Point mutations in a minibinder against an archaeal VapC9 PIN-like protein

The binder covers a surface of the archaeal VapC9 PIN-like domain-containing protein that is built from helices and their adjoining loops, with exposed leucines and isoleucines among charged and polar side chains. The structures and binding outcomes described here are all computational predictions, not measurements.

Target sequence: MQEILVDACGWAALIEGRINLDHGMQSVVGPFQLILLDTVEAELVKLEEKNRSNLLLDLLRQKAQIMEAKEGHGKHTDDQLFVIAKEKDIPVLTIDKELKKRLHHAGCSVIEVLGGKRLRLIE

Starting 68-residue minibinder: SLSPARRRALREFRAYMEKAERVAENFGYTYEEQIRILENYLAKATDPDLRAIDRIFIRRAKAKLRAQ

Backbone model:
């Protein structure tokens, strides 16, 4: 089972698109488990405050496993995602260009959302 | 009558609910699961305009369940 780290912008791209998550992700990496870092979850809570609902976040929470960020991972979510992805050798779902460059240069995989219609694994 | 700010807020909430409906379908939630989640939110809601919107989406999910 392939663990996949979820970046906030990667989640945002998924919910704007029309991707069947189970089939789309399985076609790219096979059986998978989304991992939601607690600091990324906190970002998403803030983003949803204006919507007067946590319904979209709850849909993620029910599919993802929560992971706690540790002090050695850094203060910023992109640094935490990078360090954990390197340590565990797991891909990150993101569309952030700078994070993608860092991951690629470190030999880590990226899963990105293309045109809101499909997922692509970049190794 | 509703203020312009209130009307915008309700349109944004309805758009949010439309998105959540699509995401739930794309992520493989059954209509029974969708109804349960929505009814839990309705039970907690106090704003009558937001409750009216919640009921629209509950009725939509129930209709889809019956059409299976």
């Amino acid at each position: 089972m392939q663990e996949i780290l979820v970046d906030a912008c990667g989640w945002a791209a998924l919910i704007e698109g029309r991707i069947n998550l189970d089939h789309g992700m399985q076609s790219v990496v096979g059986p998978f488990q989304l991992i939601l870092l607690d600091t990324v979850e906190a970002e998403l809570v803030k983003l949803e405050e204006k919507n007067r609902s946590n319904l979209l976040l709850d849909l993620l929470r029910q599919k993802a496993q929560i992971m706690e960020a540790k002090e050695g991972h850094g203060k910023h979510t992109d640094d935490q995602l990078f360090v954990i992805a390197k340590e565990k050798d797991i891909p990150v779902l993101t569309i952030d260009k700078e994070l993608k460059k860092r991951l690629h240069h470190a030999g880590c995989s990226v899963i990105e959302v293309l045109g809101g219609k499909r997922l692509r694994l970049i190794e | 009558s509703l203020s312009p700010a209130r009307r915008r807020a309700l349109r944004e909430f309805r758009a949010y609910m439309e998105k959540a409906e699509r995401v739930a379908e794309n992520f493989g939630y059954t209509y029974e699961e969708q109804i349960r989640i929505l009814e839990n939110y309705l039970a907690k809601a106090t704003d009558p305009d937001l409750r009216a919107i919640d009921r629209i989406f509950i009725r939509r999910a129930k209709a889809k369940l019956r059409a299976q």

The binder lays its first helix across target residues Trp11 to Leu21 and Glu48 to Lys63, with further contacts from the following loop and second helix. Each mutant is made from the current lead, initially the starting design, and compared with it.

(1) Asp47→Glu is expected to reduce affinity sharply. The binder's Asp47 lies in a loop and only grazes target Arg52. Glutamate keeps the charge and adds a methylene, yet the mutant cannot be placed reliably on the target. So slight an original contact does not explain the loss.

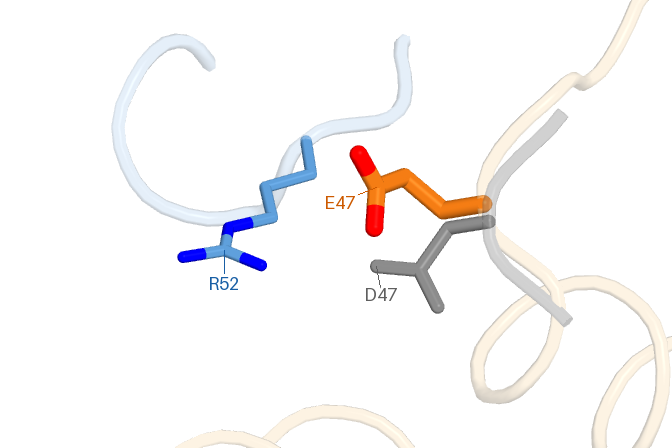
Asp47→Glu overlaid on the earlier design's pose near target Arg52, with the old side chain gray, the new one orange and target residues blue. Here and below, any dashes link polar atoms that lie close in one sampled model; the text counts only contacts that most of the models share.

(2) With Asn26→Leu, predicted binding is greatly reduced. Asn26, in the binder's first helix, rests against target Arg18 and Ile19 and forms a main-chain hydrogen bond with Leu21. The mutant has no dependable bound model, but a polar amide plausibly suits this loop's exposed backbone better than a hydrocarbon does.

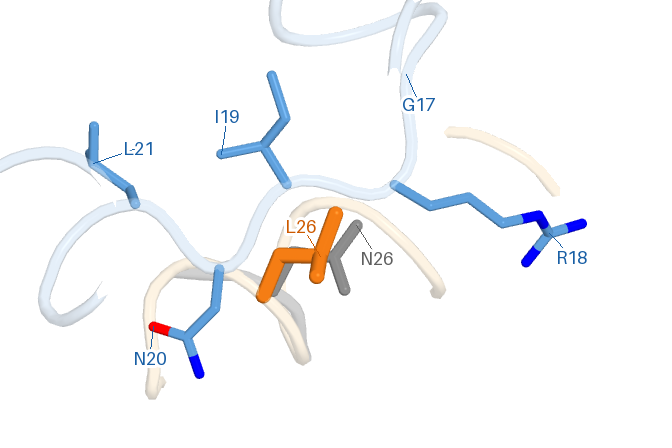
Asn26→Leu overlaid on the earlier design's pose, beside target Gly17 to Leu21.

(3) Tyr29→Phe is expected to enhance affinity. This binder loop residue gives up its hydrogen bond to the backbone of target Leu59, while the ring stays against Leu59, Gln62 and Lys63. Nonpolar contact seems to matter more here than the hydroxyl. The mutant becomes the current lead.

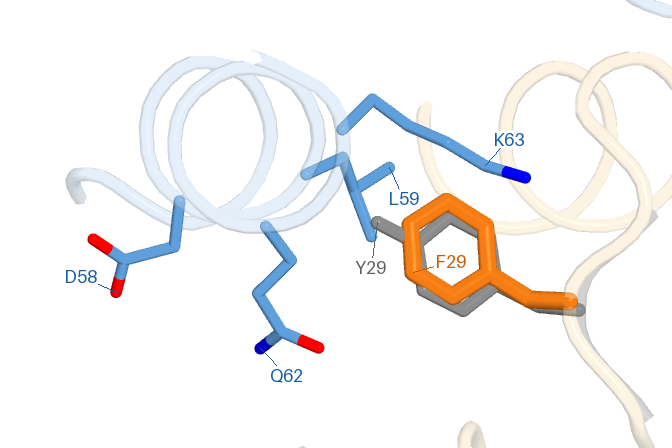
Tyr29→Phe with target Leu59, Gln62 and Lys63.

(4) Phe27→Met improves predicted binding. In the first helix, Phe27 contacts target Trp11, Leu14 and Leu21 and hydrogen-bonds through its backbone to Lys63. Methionine loses Leu14 and that bond, but nestles among Trp11, Leu21, Leu59 and Lys63. Binder Asn26 also gains contact with target Asn20 and hydrogen bonds to the backbone of Ile19 and Asp22. A flexible hydrophobic chain may let the helix settle more closely. The mutation is carried forward.

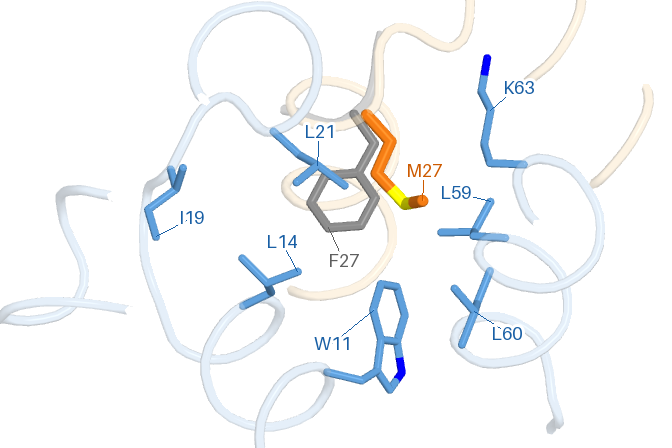
Phe27→Met among target Trp11, Leu14, Leu21, Leu59 and Lys63.

(5) Predicted binding is reduced by Ala20→Gly. The alanine methyl, on the first helix, sits against target Leu55 and Leu56, whereas glycine only skims these and Leu59. Binder Arg22 and Asn26 lose hydrogen bonds to the backbone of target Gly17 and Asp22, respectively, although new contacts appear elsewhere. Lost packing and glycine's low helix propensity may both contribute.

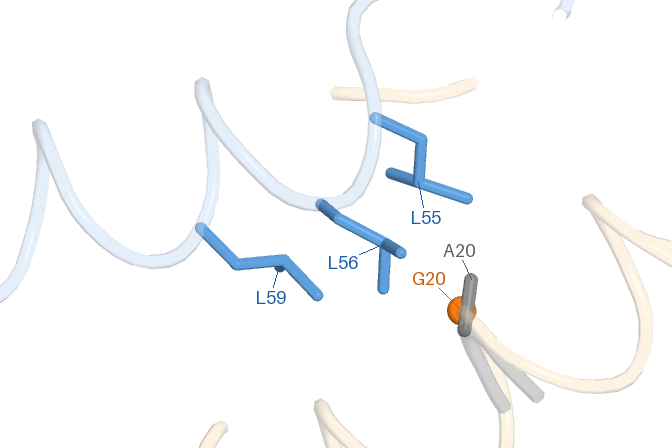
Ala20→Gly facing target Leu55, Leu56 and Leu59.

(6) For Tyr41→His, predicted binding is improved. Tyr41, in the second helix, touches target Leu55 and hydrogen-bonds to Asp58. The smaller histidine keeps Leu55 but lies against Ser53 and bonds to it instead. Binder Ile37 now reaches target Leu59, while binder Lys19 leaves Leu56. The shorter ring may allow the second helix a closer approach. His41 joins Phe29 and Met27 in the current lead.

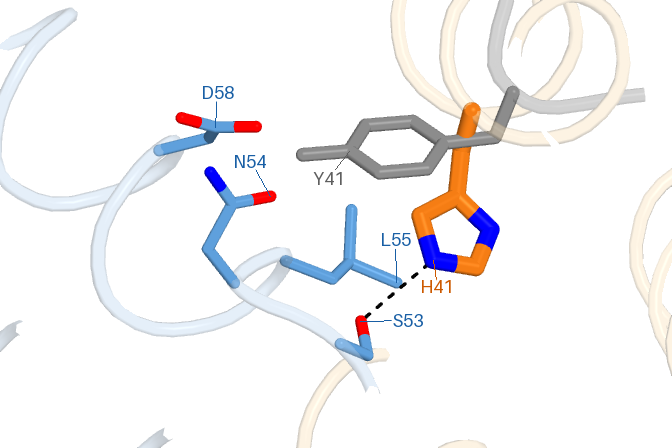
Tyr41→His with target Ser53, Leu55 and Asp58.

(7) Leu50→Phe leaves predicted binding essentially unchanged. Either side chain at this third-helix position only brushes target Arg52, so the ring finds little to cover. Binder Arg6 moves away from the like charge of Arg52, without evident benefit. Leu50 is retained.

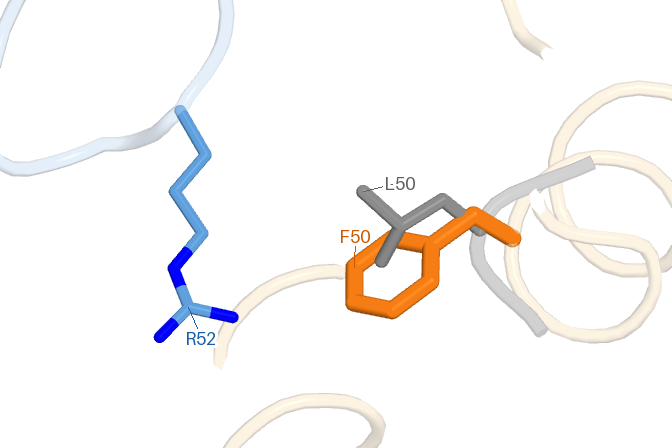
Leu50→Phe near target Arg52.

(8) A large reduction in affinity is expected from Tyr16→Lys. From the first helix, Tyr16 lies against target Glu48, Asn51, Ser53, Leu55 and Leu56, hydrogen-bonding to Glu48 and to the backbone of both leucines. Lysine retains only Asn51, bonding to its backbone, and forms no salt bridge with Glu48. Binder Ala20 also loses target Leu56. A slender charged chain apparently cannot replace the ring and its hydroxyl.

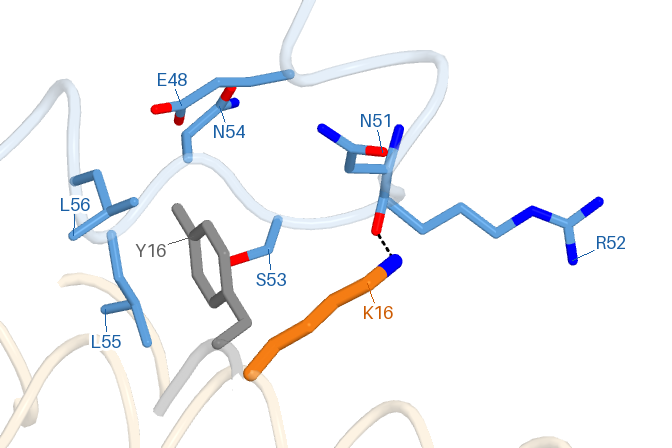
Tyr16→Lys with target Glu48, Asn51, Ser53, Leu55 and Leu56.

(9) Val23→Trp is expected to reduce affinity. Val23, in the first helix, fits among target Ile15, Leu56 and Leu59. Tryptophan keeps these partners and extends to Trp11, Leu14 and Leu21. The wider contact does not pay, perhaps because the indole crowds a hollow that valine already fills adequately.

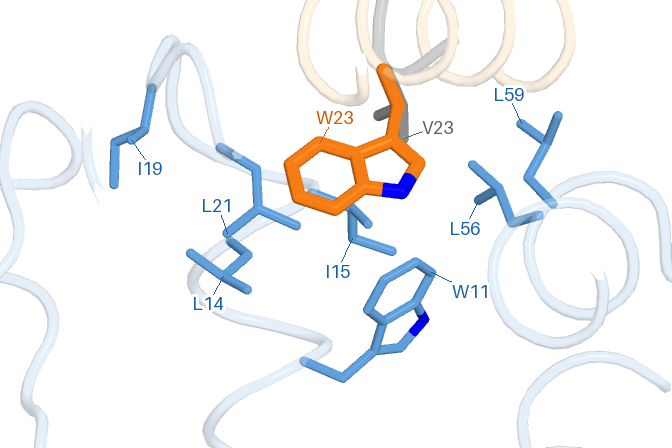
Val23→Trp among target Trp11, Leu14, Ile15, Leu21, Leu56 and Leu59.

(10) After Arg36→Glu, predicted binding is about the same. Arg36, in the second helix, has only a glancing contact with target Gln62, and glutamate has no persistent partner. Tolerance of a charge reversal suggests that this position lies outside the working interface. The mutation is not kept.

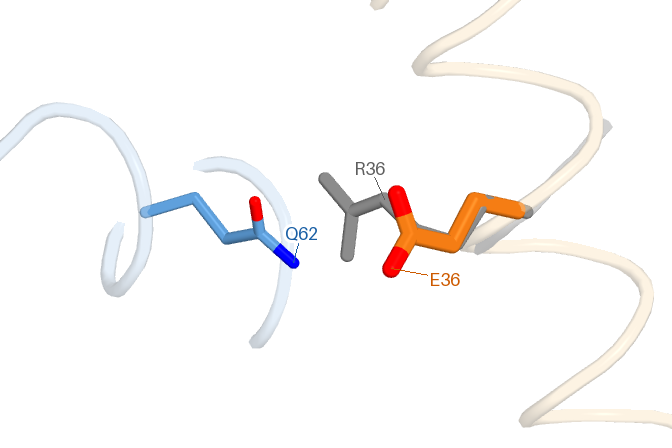
Arg36→Glu near target Gln62.

(11) Ala20→Ile reduces predicted binding. Isoleucine meets target Leu55 and Leu56 just as alanine does, but binder Tyr16 loses its hydrogen bond to the Leu56 backbone, and binder Asn26 slips from target Ile19 and Asn20. Gains elsewhere, including a salt bridge from binder Glu33 to target Lys63, do not compensate. Taken with the glycine mutant, this suggests a space sized for a methyl group.

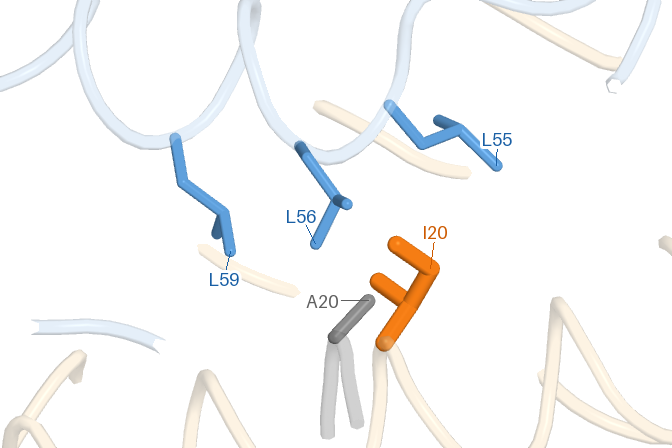
Ala20→Ile facing target Leu55, Leu56 and Leu59.

(12) Phe29→Met is expected to have little effect on affinity. Methionine takes over the ring's contacts with target Leu59, Gln62 and Lys63, and binder Glu33 gains a hydrogen bond to Gln62. This loop position seems to need nonpolar bulk, though not necessarily a ring. The current lead keeps Phe29.

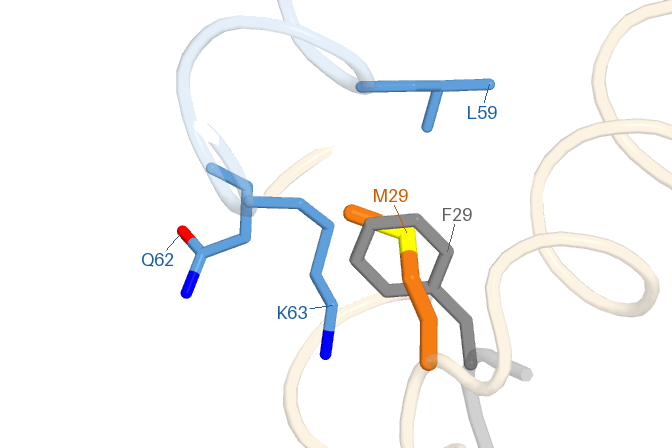
Phe29→Met with target Leu59, Gln62 and Lys63.

(13) Predicted binding is strongly reduced with Phe29→Glu. Glutamate still touches target Leu59 and Gln62 but loses Lys63, despite their opposite charges. A new hydrogen bond from binder Arg36 to Gln62 does not rescue it. The likely cost is stripping water from a carboxylate pressed against leucine, where phenylalanine and methionine sit comfortably.

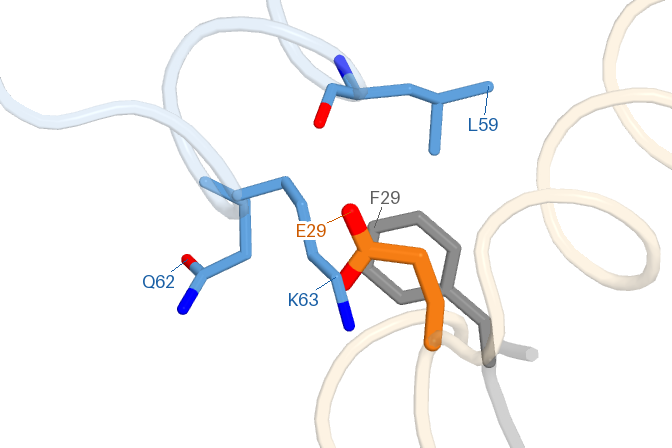
Phe29→Glu with target Leu59, Gln62 and Lys63.

(14) Arg36→Lys makes no appreciable difference to predicted binding. Lysine preserves the positive charge but drops the faint contact with target Gln62, which again appears dispensable. Arg36 stays.

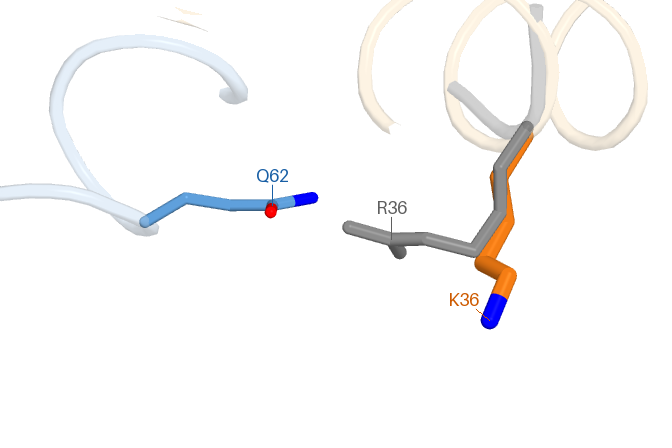
Arg36→Lys near target Gln62.

(15) Tyr16→Trp is expected to reduce affinity. The indole still covers target Asn51, Ser53, Leu55 and Leu56, but loses Glu48 and the hydrogen bonds made by tyrosine. The penalty is milder than for lysine, suggesting that an aromatic ring supplies part of what this site needs and tyrosine's hydrogen bonding supplies more.

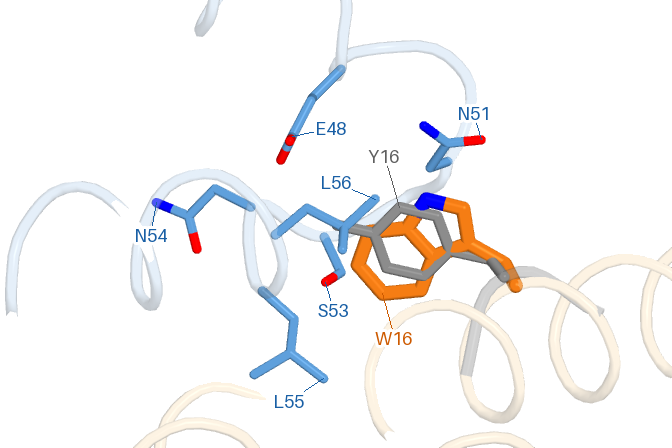
Tyr16→Trp with target Glu48, Asn51, Ser53, Leu55 and Leu56.

(16) With Lys19→Leu, predicted binding is effectively unchanged. This first-helix position exchanges a salt bridge with target Glu16 for nonpolar contact with Ile15, and binder Asn26 gains a hydrogen bond to the backbone of target Arg18. The gains and loss may roughly cancel. The current lead retains Lys19.

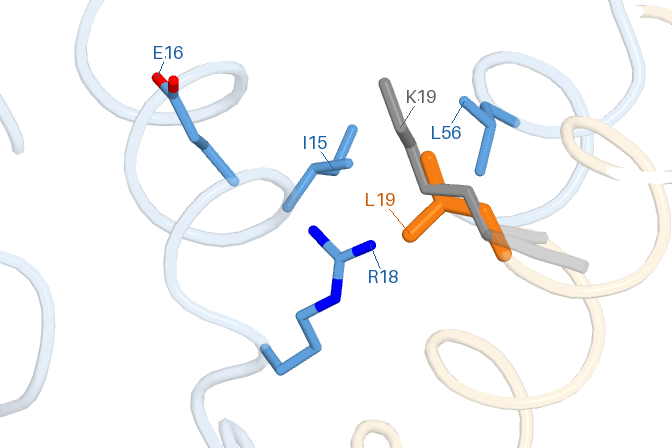
Lys19→Leu beside target Ile15 and Glu16.

(17) Met27→Lys is expected to reduce affinity substantially. Lysine hydrogen-bonds to the backbone of target Leu14, Gly17 and Ile19 and contacts Leu14 and Leu21, but abandons Trp11, Leu59 and Lys63. Binder Asn26 loses target Ile19 and Asn20, and binder Ala20 loses Leu56. The new bonds probably cannot repay the lost packing and the burial of a charge in a hydrophobic site.

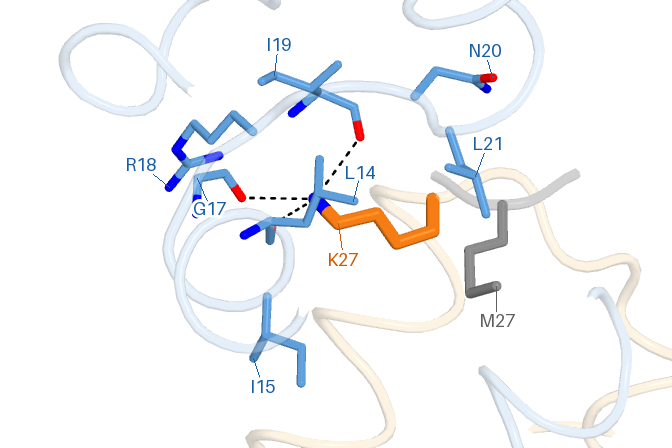
Met27→Lys with target Leu14, Gly17, Ile19 and Leu21.

(18) Predicted binding is about unchanged by Arg36→Leu. Leucine loses the marginal contact with target Gln62 and finds no lasting substitute. Acidic, basic and nonpolar residues thus behave alike here, and the mutation is not adopted.

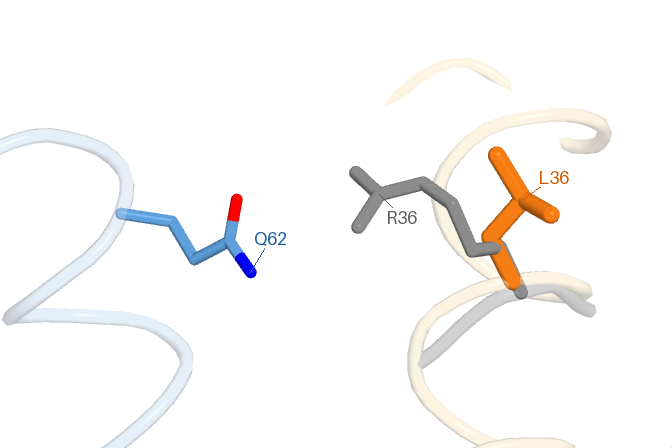
Arg36→Leu near target Gln62.

The best design overall is mutant 6, which carries Tyr29→Phe, Phe27→Met and Tyr41→His. Its predicted binding is greatly improved over the starting design, and its interface is modelled with confidence.

Final sequence: SLSPARRRALREFRAYMEKAERVAENMGFTYEEQIRILENHLAKATDPDLRAIDRIFIRRAKAKLRAQ

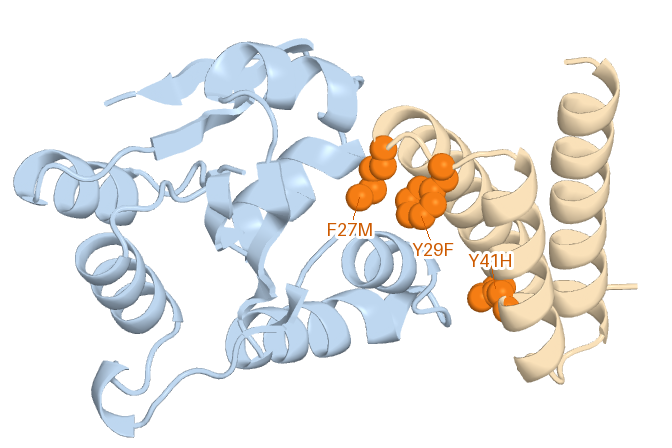
The whole final complex, with the target pale blue, the binder pale orange and side chains that differ from the start shown as orange spheres.

The predictions favor a binder that covers the target's Trp11, Ile15, Leu21, Leu55, Leu56 and Leu59 with well-sized nonpolar side chains. On the binder, that means alanine at 20, valine at 23, flexible methionine at 27, and phenylalanine or methionine at 29. Around this core they favor tyrosine at 16 for its ring and its hydrogen bonds to target Glu48 and nearby backbone, asparagine at 26 along the target loop, and histidine at 41 against target Ser53. Binder Asp47, which forms a salt bridge with target Arg52 in the final model, is best left in place. Binder positions 19, 36 and 50 tolerate the substitutions tried.

The predictions disfavor charge at binder positions 16, 27 and 29, extra bulk at 16, 20 and 23, glycine at 20, leucine at 26 and glutamate at 47. On this surface, the size and polarity of a side chain appear to matter more than how many target residues it reaches.